The target is the antibiotic biosynthesis monooxygenase domain protein from Leadbettera azotonutricia.

Target sequence: MKPCSCLLYLFSMLIRYNTAITLIRKDYMVKVIATNYLNPDKAKDAEPIFRELIAATRKEKGCIEYRLFKKNGEPGVYVFIEEWESQPILDKHMASEHFTRLIPQIDKFKIKDMGVQILEEFK

Starting nanobody (VHH), numbered sequentially along the chain: EVQLQASGGGFVQPGGSLRLSCAASGYTSSVYVIGWFRQAPGKEREFVSAIISYWRTTTYYADSVKGRFTISRDNSKNTVYLQMNSLRAEDTATYYCAPAVGKDADDLISRSGYWGQGTQVTVSS

Predicted starting complex, target first:
């Protein structure tokens, strides 16, 4: 049985993190805040592309949350609030067909580098 | 449209090392996943390695090359490298680089059907 592809996918990395018979050390949920800075005069033209990205991304296995917000008072600033089951799952998202096709189209509207924050839930 | 060109192939003895380069021509900031693939005569083209380069970098390797090959990207030169160490006769093939995409959770394939000319690697005593 293949309990999950993560065990087969990163076998060599599991050996490094397997300090006491533990199998996986990167199974924490990943919370992402991704801030996109678009040209305010053209940002509305990117919105259909964002909608397609969101719809496809929400169908991905392991996508817990994927929502886009317009930042009040800051035209052209769009903020993704994302949650993924694990870091390997998020990495697969960034290699997905919809991501690799749609993100370059959105990047044409950007006026500066995206801001990315990776968060851990306070428990 | 971005075109990727593989180079740096050559002849090398078993156990030797070689570094391949994948250089982009045209507009390059939009290619976030680049893969290396190879094809030996009479065999199907197979995945070798891939690098995801967006806000973080993640690398993937076929089981047959893990521990011997290292993929990297130099953003200042907009070039992806494949460092091949401990080369074996079975690594003999034409090597191609191409934009890649995940077919499913664990598989990466070429995004397009176009491969360019590739670069020949021959491992022979």

Every structure and every verdict on binding here is a computed prediction, not a measurement.

How would you characterise the impact of Tyr54Thr + Arg56Gln on the bound state? It is predicted to be greatly destabilised, so the starting sequence remains the working design. In the binder's CDR2, Tyr54 rests against target Met94, Phe99, Ile103 and Met114 and hydrogen-bonds to Lys110. Binder Arg56 lies against target Gln87 and Met94 and forms a salt bridge with Asp91. The variant cannot be placed reliably. Losing a ring and a charge plausibly hurts, but their effects cannot be separated.

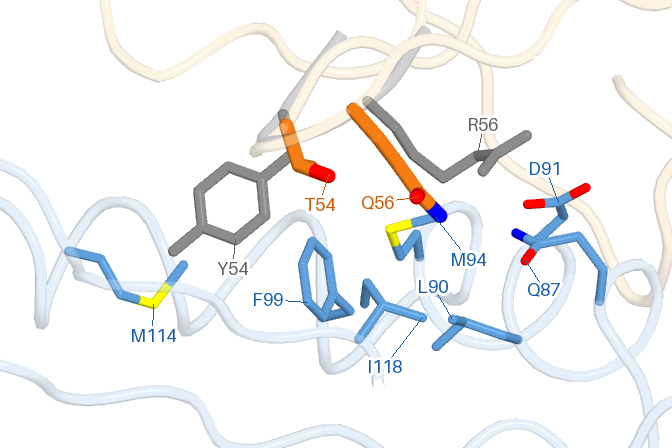
Tyr54Thr + Arg56Gln, with old side chains in gray, new ones in orange, and target residues including Asp91, Met94 and Phe99 in blue. Each close-up shows one of several predicted models, with close polar atoms joined by dashes; the text follows the consensus of the predictions, so the two can differ.

If we make Asp106Gln, do we lose affinity? No, predicted affinity is about the same, and the working design stays as it is. Binder Asp106, in CDR3, forms a salt bridge with target Lys92, while neutral glutamine finds no lasting partner. That charge pair seems to contribute little.

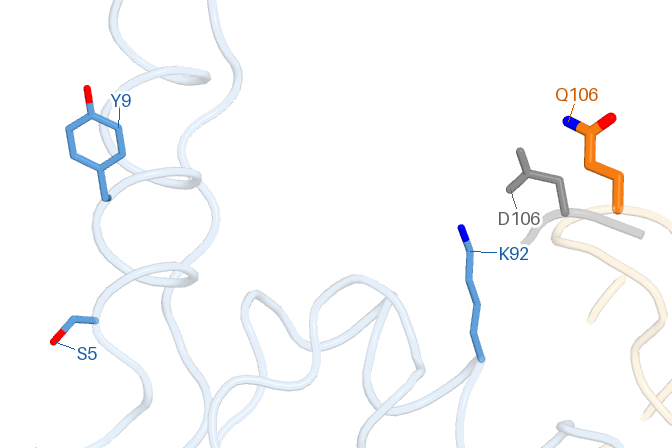
Asp106Gln, with target Ser5, Tyr9 and Lys92.

Can you say whether Arg111His raises binding? It doesn't; it lowers predicted binding and is dropped. Arg111, in the binder's CDR3, lies along target Thr100 and Arg101 and hydrogen-bonds to Thr100, including its backbone. Histidine may be too short to do the same, though the variant's placement is too uncertain to tell.

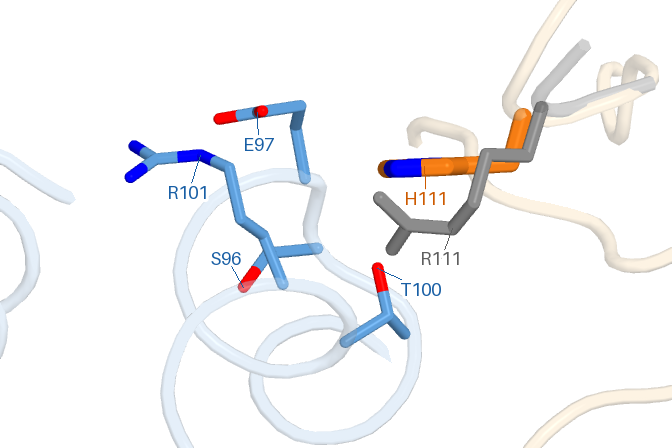
Arg111His, with target Ser96, Glu97, Thr100 and Arg101.

The Ala105Gly variant is a better binder than the working design: agree or disagree? Agree, it is predicted to bind better and becomes the working design. Binder Ala105, in CDR3, makes a backbone hydrogen bond to target Lys92, which glycine only grazes. Binder Arg111 also loses its bond to the backbone of target Thr100 and comes near the similarly charged target Arg101. These changes do not explain the gain.

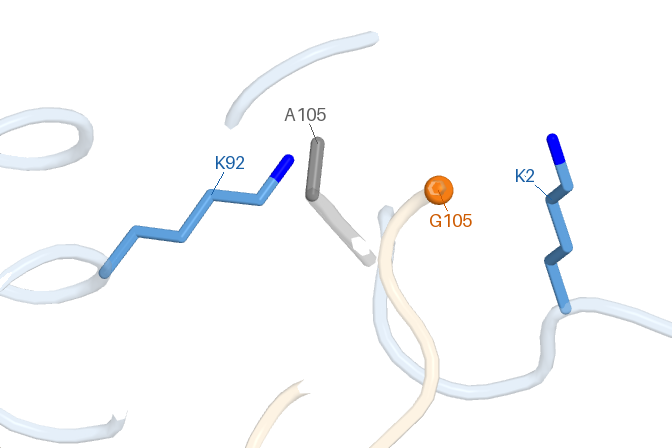
Ala105Gly, with target Lys2 and Lys92.

What does Gly102Phe + Ile109Val do to the bound state? The modelled bound state is greatly stabilised, and both CDR3 swaps are carried forward. Binder Phe102 keeps glycine's backbone-to-backbone hydrogen bond with target Ala95 and adds packing against Lys92 and Ala95. A ring suits alanine's methyl group and lysine's hydrocarbon stem. Binder position 109 has no consistent target contact before or after, so the ring is the likelier cause, but this trial does not isolate it.

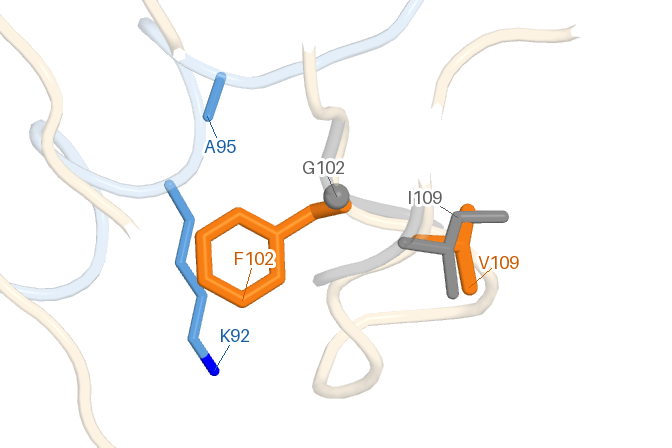
Gly102Phe + Ile109Val, with target Lys92 and Ala95.

If we make Ser30Gly, does affinity fall? No, computed affinity holds roughly level, and the working design keeps Ser30. This CDR1 serine sits against target Pro104, which glycine hardly reaches. Elsewhere, binder Gly105 gains a backbone hydrogen bond to target Lys92. The changes may offset each other, or both may be minor.

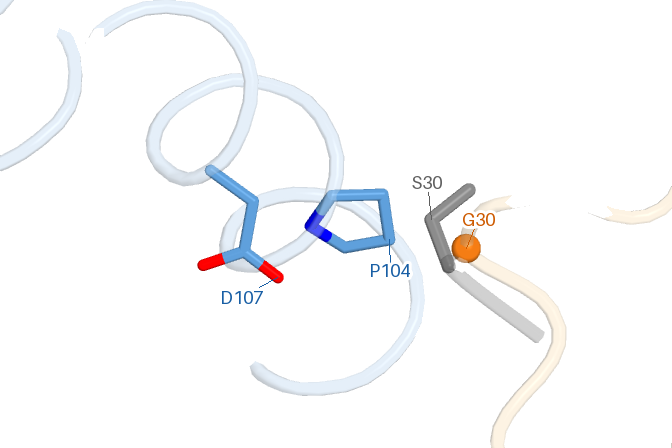
Ser30Gly, with target Pro104 and Asp107.

Does Phe102Lys raise binding? It doesn't; predicted binding drops sharply, and Phe102 stays. The binder's new lysine still touches target Lys92 and Ala95 and keeps the backbone bond to Ala95, so the partners alone don't explain the loss. A flexible chain probably covers this patch less well than a ring, and it brings a positive charge near target Lys92.

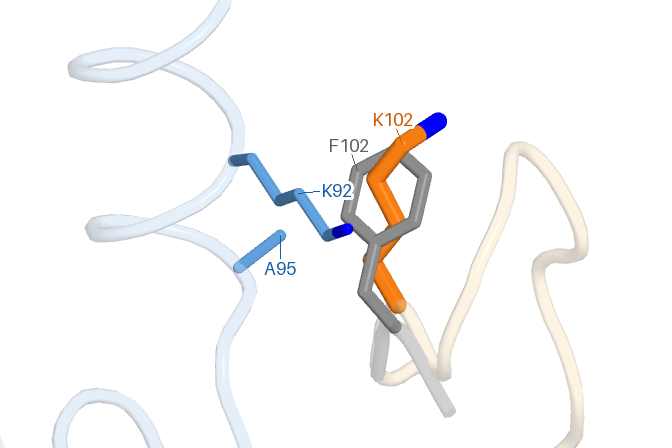
Phe102Lys, with target Lys92 and Ala95.

Arg56Lys + Phe102Tyr gives a better binder than the working design: agree or disagree? Disagree; it is predicted to bind worse, and neither swap is kept. Binder Lys56 retains the salt bridge to target Asp91 and the contact with Met94, but no longer reaches Gln87. Binder Thr58 loses its hydrogen bond to target Asp91, while binder Tyr102 makes the same contacts as phenylalanine. The cost could come from lysine's shorter reach, tyrosine's added hydroxyl, or both.

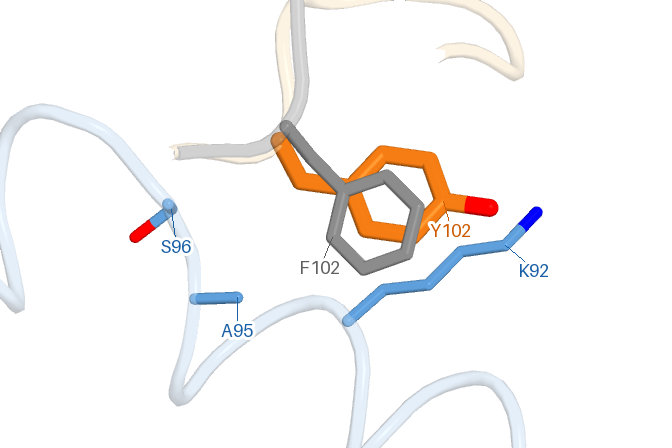
Phe102Tyr, with target Lys92, Ala95 and Ser96.

How would you describe the effect of Val33Ile on the bound state? It is strongly destabilised in the prediction, so Val33 stays. Either side chain at this CDR1 position meets target Ala95 and Thr100. With the partners unchanged, a reasonable inference is that valine already fills the space and an extra carbon crowds it.

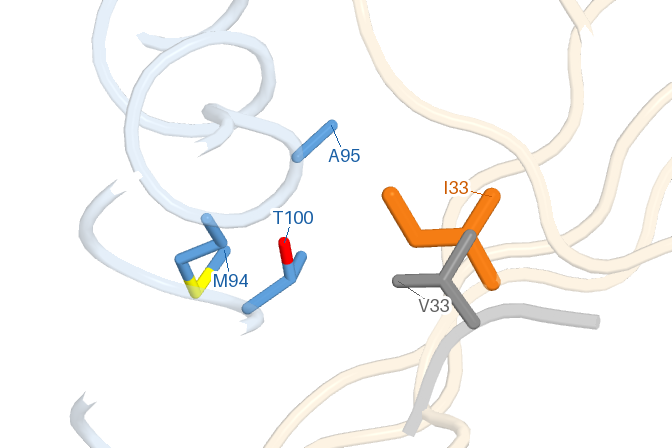
Val33Ile, with target Met94, Ala95 and Thr100.

Do we lose affinity with Gly105Ser? No, predicted affinity is essentially kept, though the swap is not adopted. Binder Gly105 has no persistent target contact in this design, and serine only brushes target Lys92. Since serine is tolerated, glycine's earlier advantage over alanine is hard to attribute simply to its lack of a side chain.

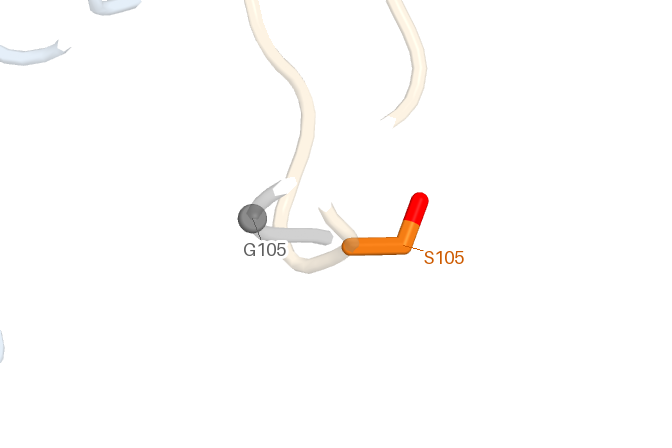
Gly105Ser, with no target residue close enough to be drawn.

Would you say Phe102Leu + Arg111Phe raises binding? It doesn't; modelled binding is far weaker, and the pair is discarded. Binder Leu102 preserves the packing against target Lys92 and Ala95, along with the backbone bond. Binder Phe111 makes no stable contact, giving up arginine's hydrogen bond to target Thr100 and its packing against Thr100 and Arg101. That loss echoes Arg111His, although leucine may share the blame.

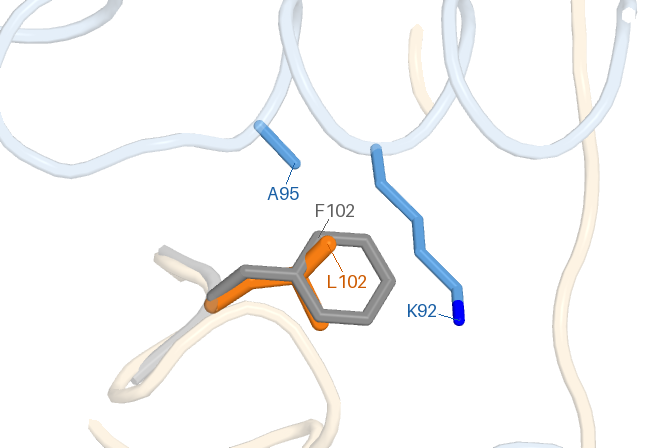
Phe102Leu, with the old binder laid onto the new pose beside target Lys92 and Ala95.

The Thr58Val variant binds better than the working design: agree or disagree? Agree, predicted binding improves, and the swap joins the working design. Binder Thr58, in CDR2, both touches and hydrogen-bonds to target Asp91. Valine has nearly the same shape, with a methyl replacing the hydroxyl, and keeps only the packing. Meanwhile, binder Ile52 gains contact with target Met94. Closer nonpolar packing may outweigh the lost bond.

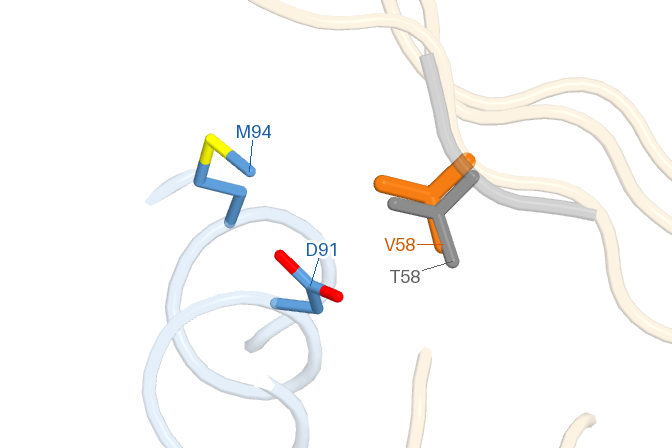
Thr58Val, with target Asp91 and Met94.

With Val58 now in the binder, how does Val33Ile affect the bound state? The computed bound state is again greatly destabilised, and the swap is rejected. Isoleucine still meets target Ala95 and Thr100, but binder Arg111 loses a salt bridge that it makes with target Glu97 in the working design. The repeat supports the idea of a tight space, where added bulk may disturb nearby contacts.

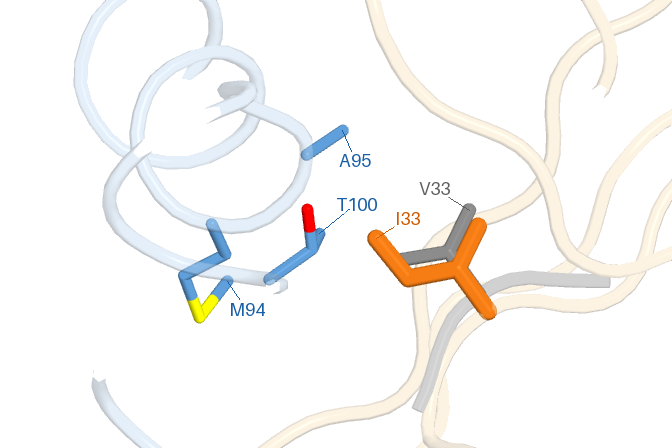
Val33Ile, with target Met94, Ala95 and Thr100.

If we make Val58Met, do we lose affinity? Yes, predicted affinity falls steeply, so Val58 remains. Methionine still lies against target Asp91, but binder Ile52 and Arg56 both lose contact with target Met94. Being nonpolar is apparently not enough: the longer chain seems to disrupt packing that compact threonine and valine allow.

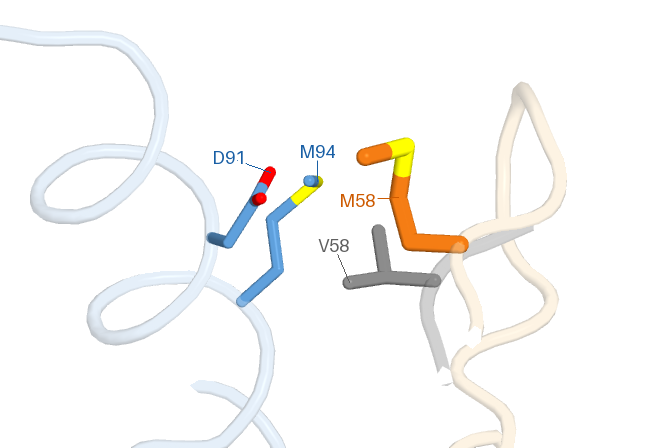
Val58Met, with target Asp91 and Met94.

Can you say whether Asp106Ser raises binding? It doesn't; predicted binding is about flat, and the working design keeps Asp106. Serine gives up the salt bridge with target Lys92 and forms nothing lasting in its place. As with glutamine, the bridge appears dispensable, perhaps because water competes well for both charges.

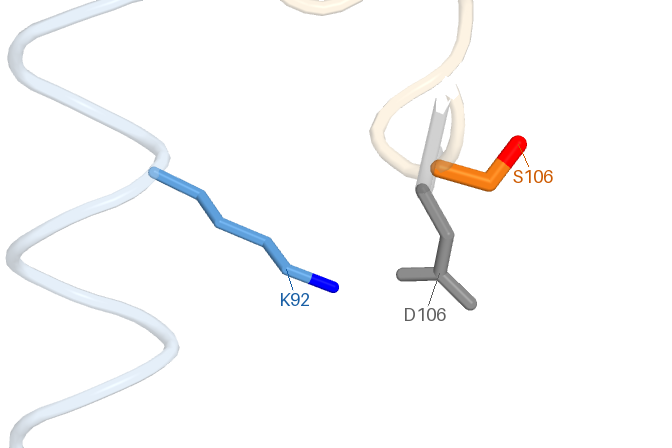
Asp106Ser, with target Lys92.

The best design overall carries Thr58Val + Gly102Phe + Ala105Gly + Ile109Val. It is predicted to bind far better than the starting nanobody, and its interface is modelled with confidence.

Final sequence: EVQLQASGGGFVQPGGSLRLSCAASGYTSSVYVIGWFRQAPGKEREFVSAIISYWRTVTYYADSVKGRFTISRDNSKNTVYLQMNSLRAEDTATYYCAPAVFKDGDDLVSRSGYWGQGTQVTVSS

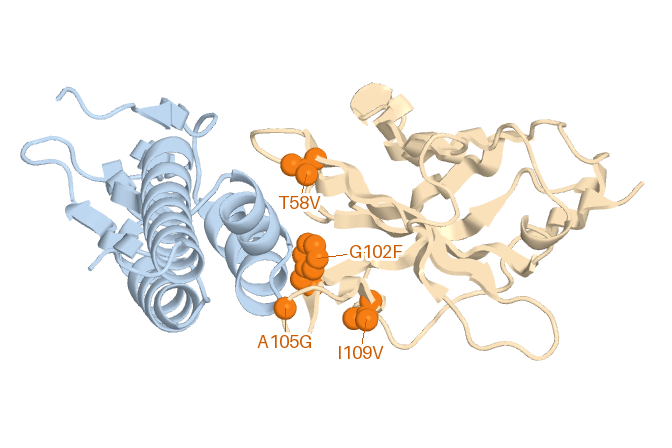
The whole final complex, with the target in pale blue, the binder in pale orange, and side chains that differ from the start as orange spheres.

The predictions favor a binder that fits closely around target Met94, Ala95 and Thr100. In CDR2, they favor aromatic Tyr54 on the nonpolar surface around target Met94 and positively charged Arg56 opposite target Asp91, although neither is tested alone. Binder position 58 does best with compact, nonpolar valine, and position 33 in CDR1 strongly prefers valine to isoleucine. Binder Tyr32, Ile52, Trp55 and Val101 also line the modelled interface, but no trial tests them.

In CDR3, the predictions favor phenylalanine at 102, over target Lys92 and Ala95, and long, hydrogen-bonding arginine at 111, reaching target Glu97 and Thr100. Glycine or serine suits binder position 105, while the separate value of Val109 is unknown. Binder positions 30 and 106 tolerate the swaps tried, so not every contact or salt bridge needs preserving. For predicted affinity, avoid extra bulk at binder positions 33 and 58, lysine at 102, histidine or phenylalanine at 111, and losing the Tyr54 ring and Arg56 charge together.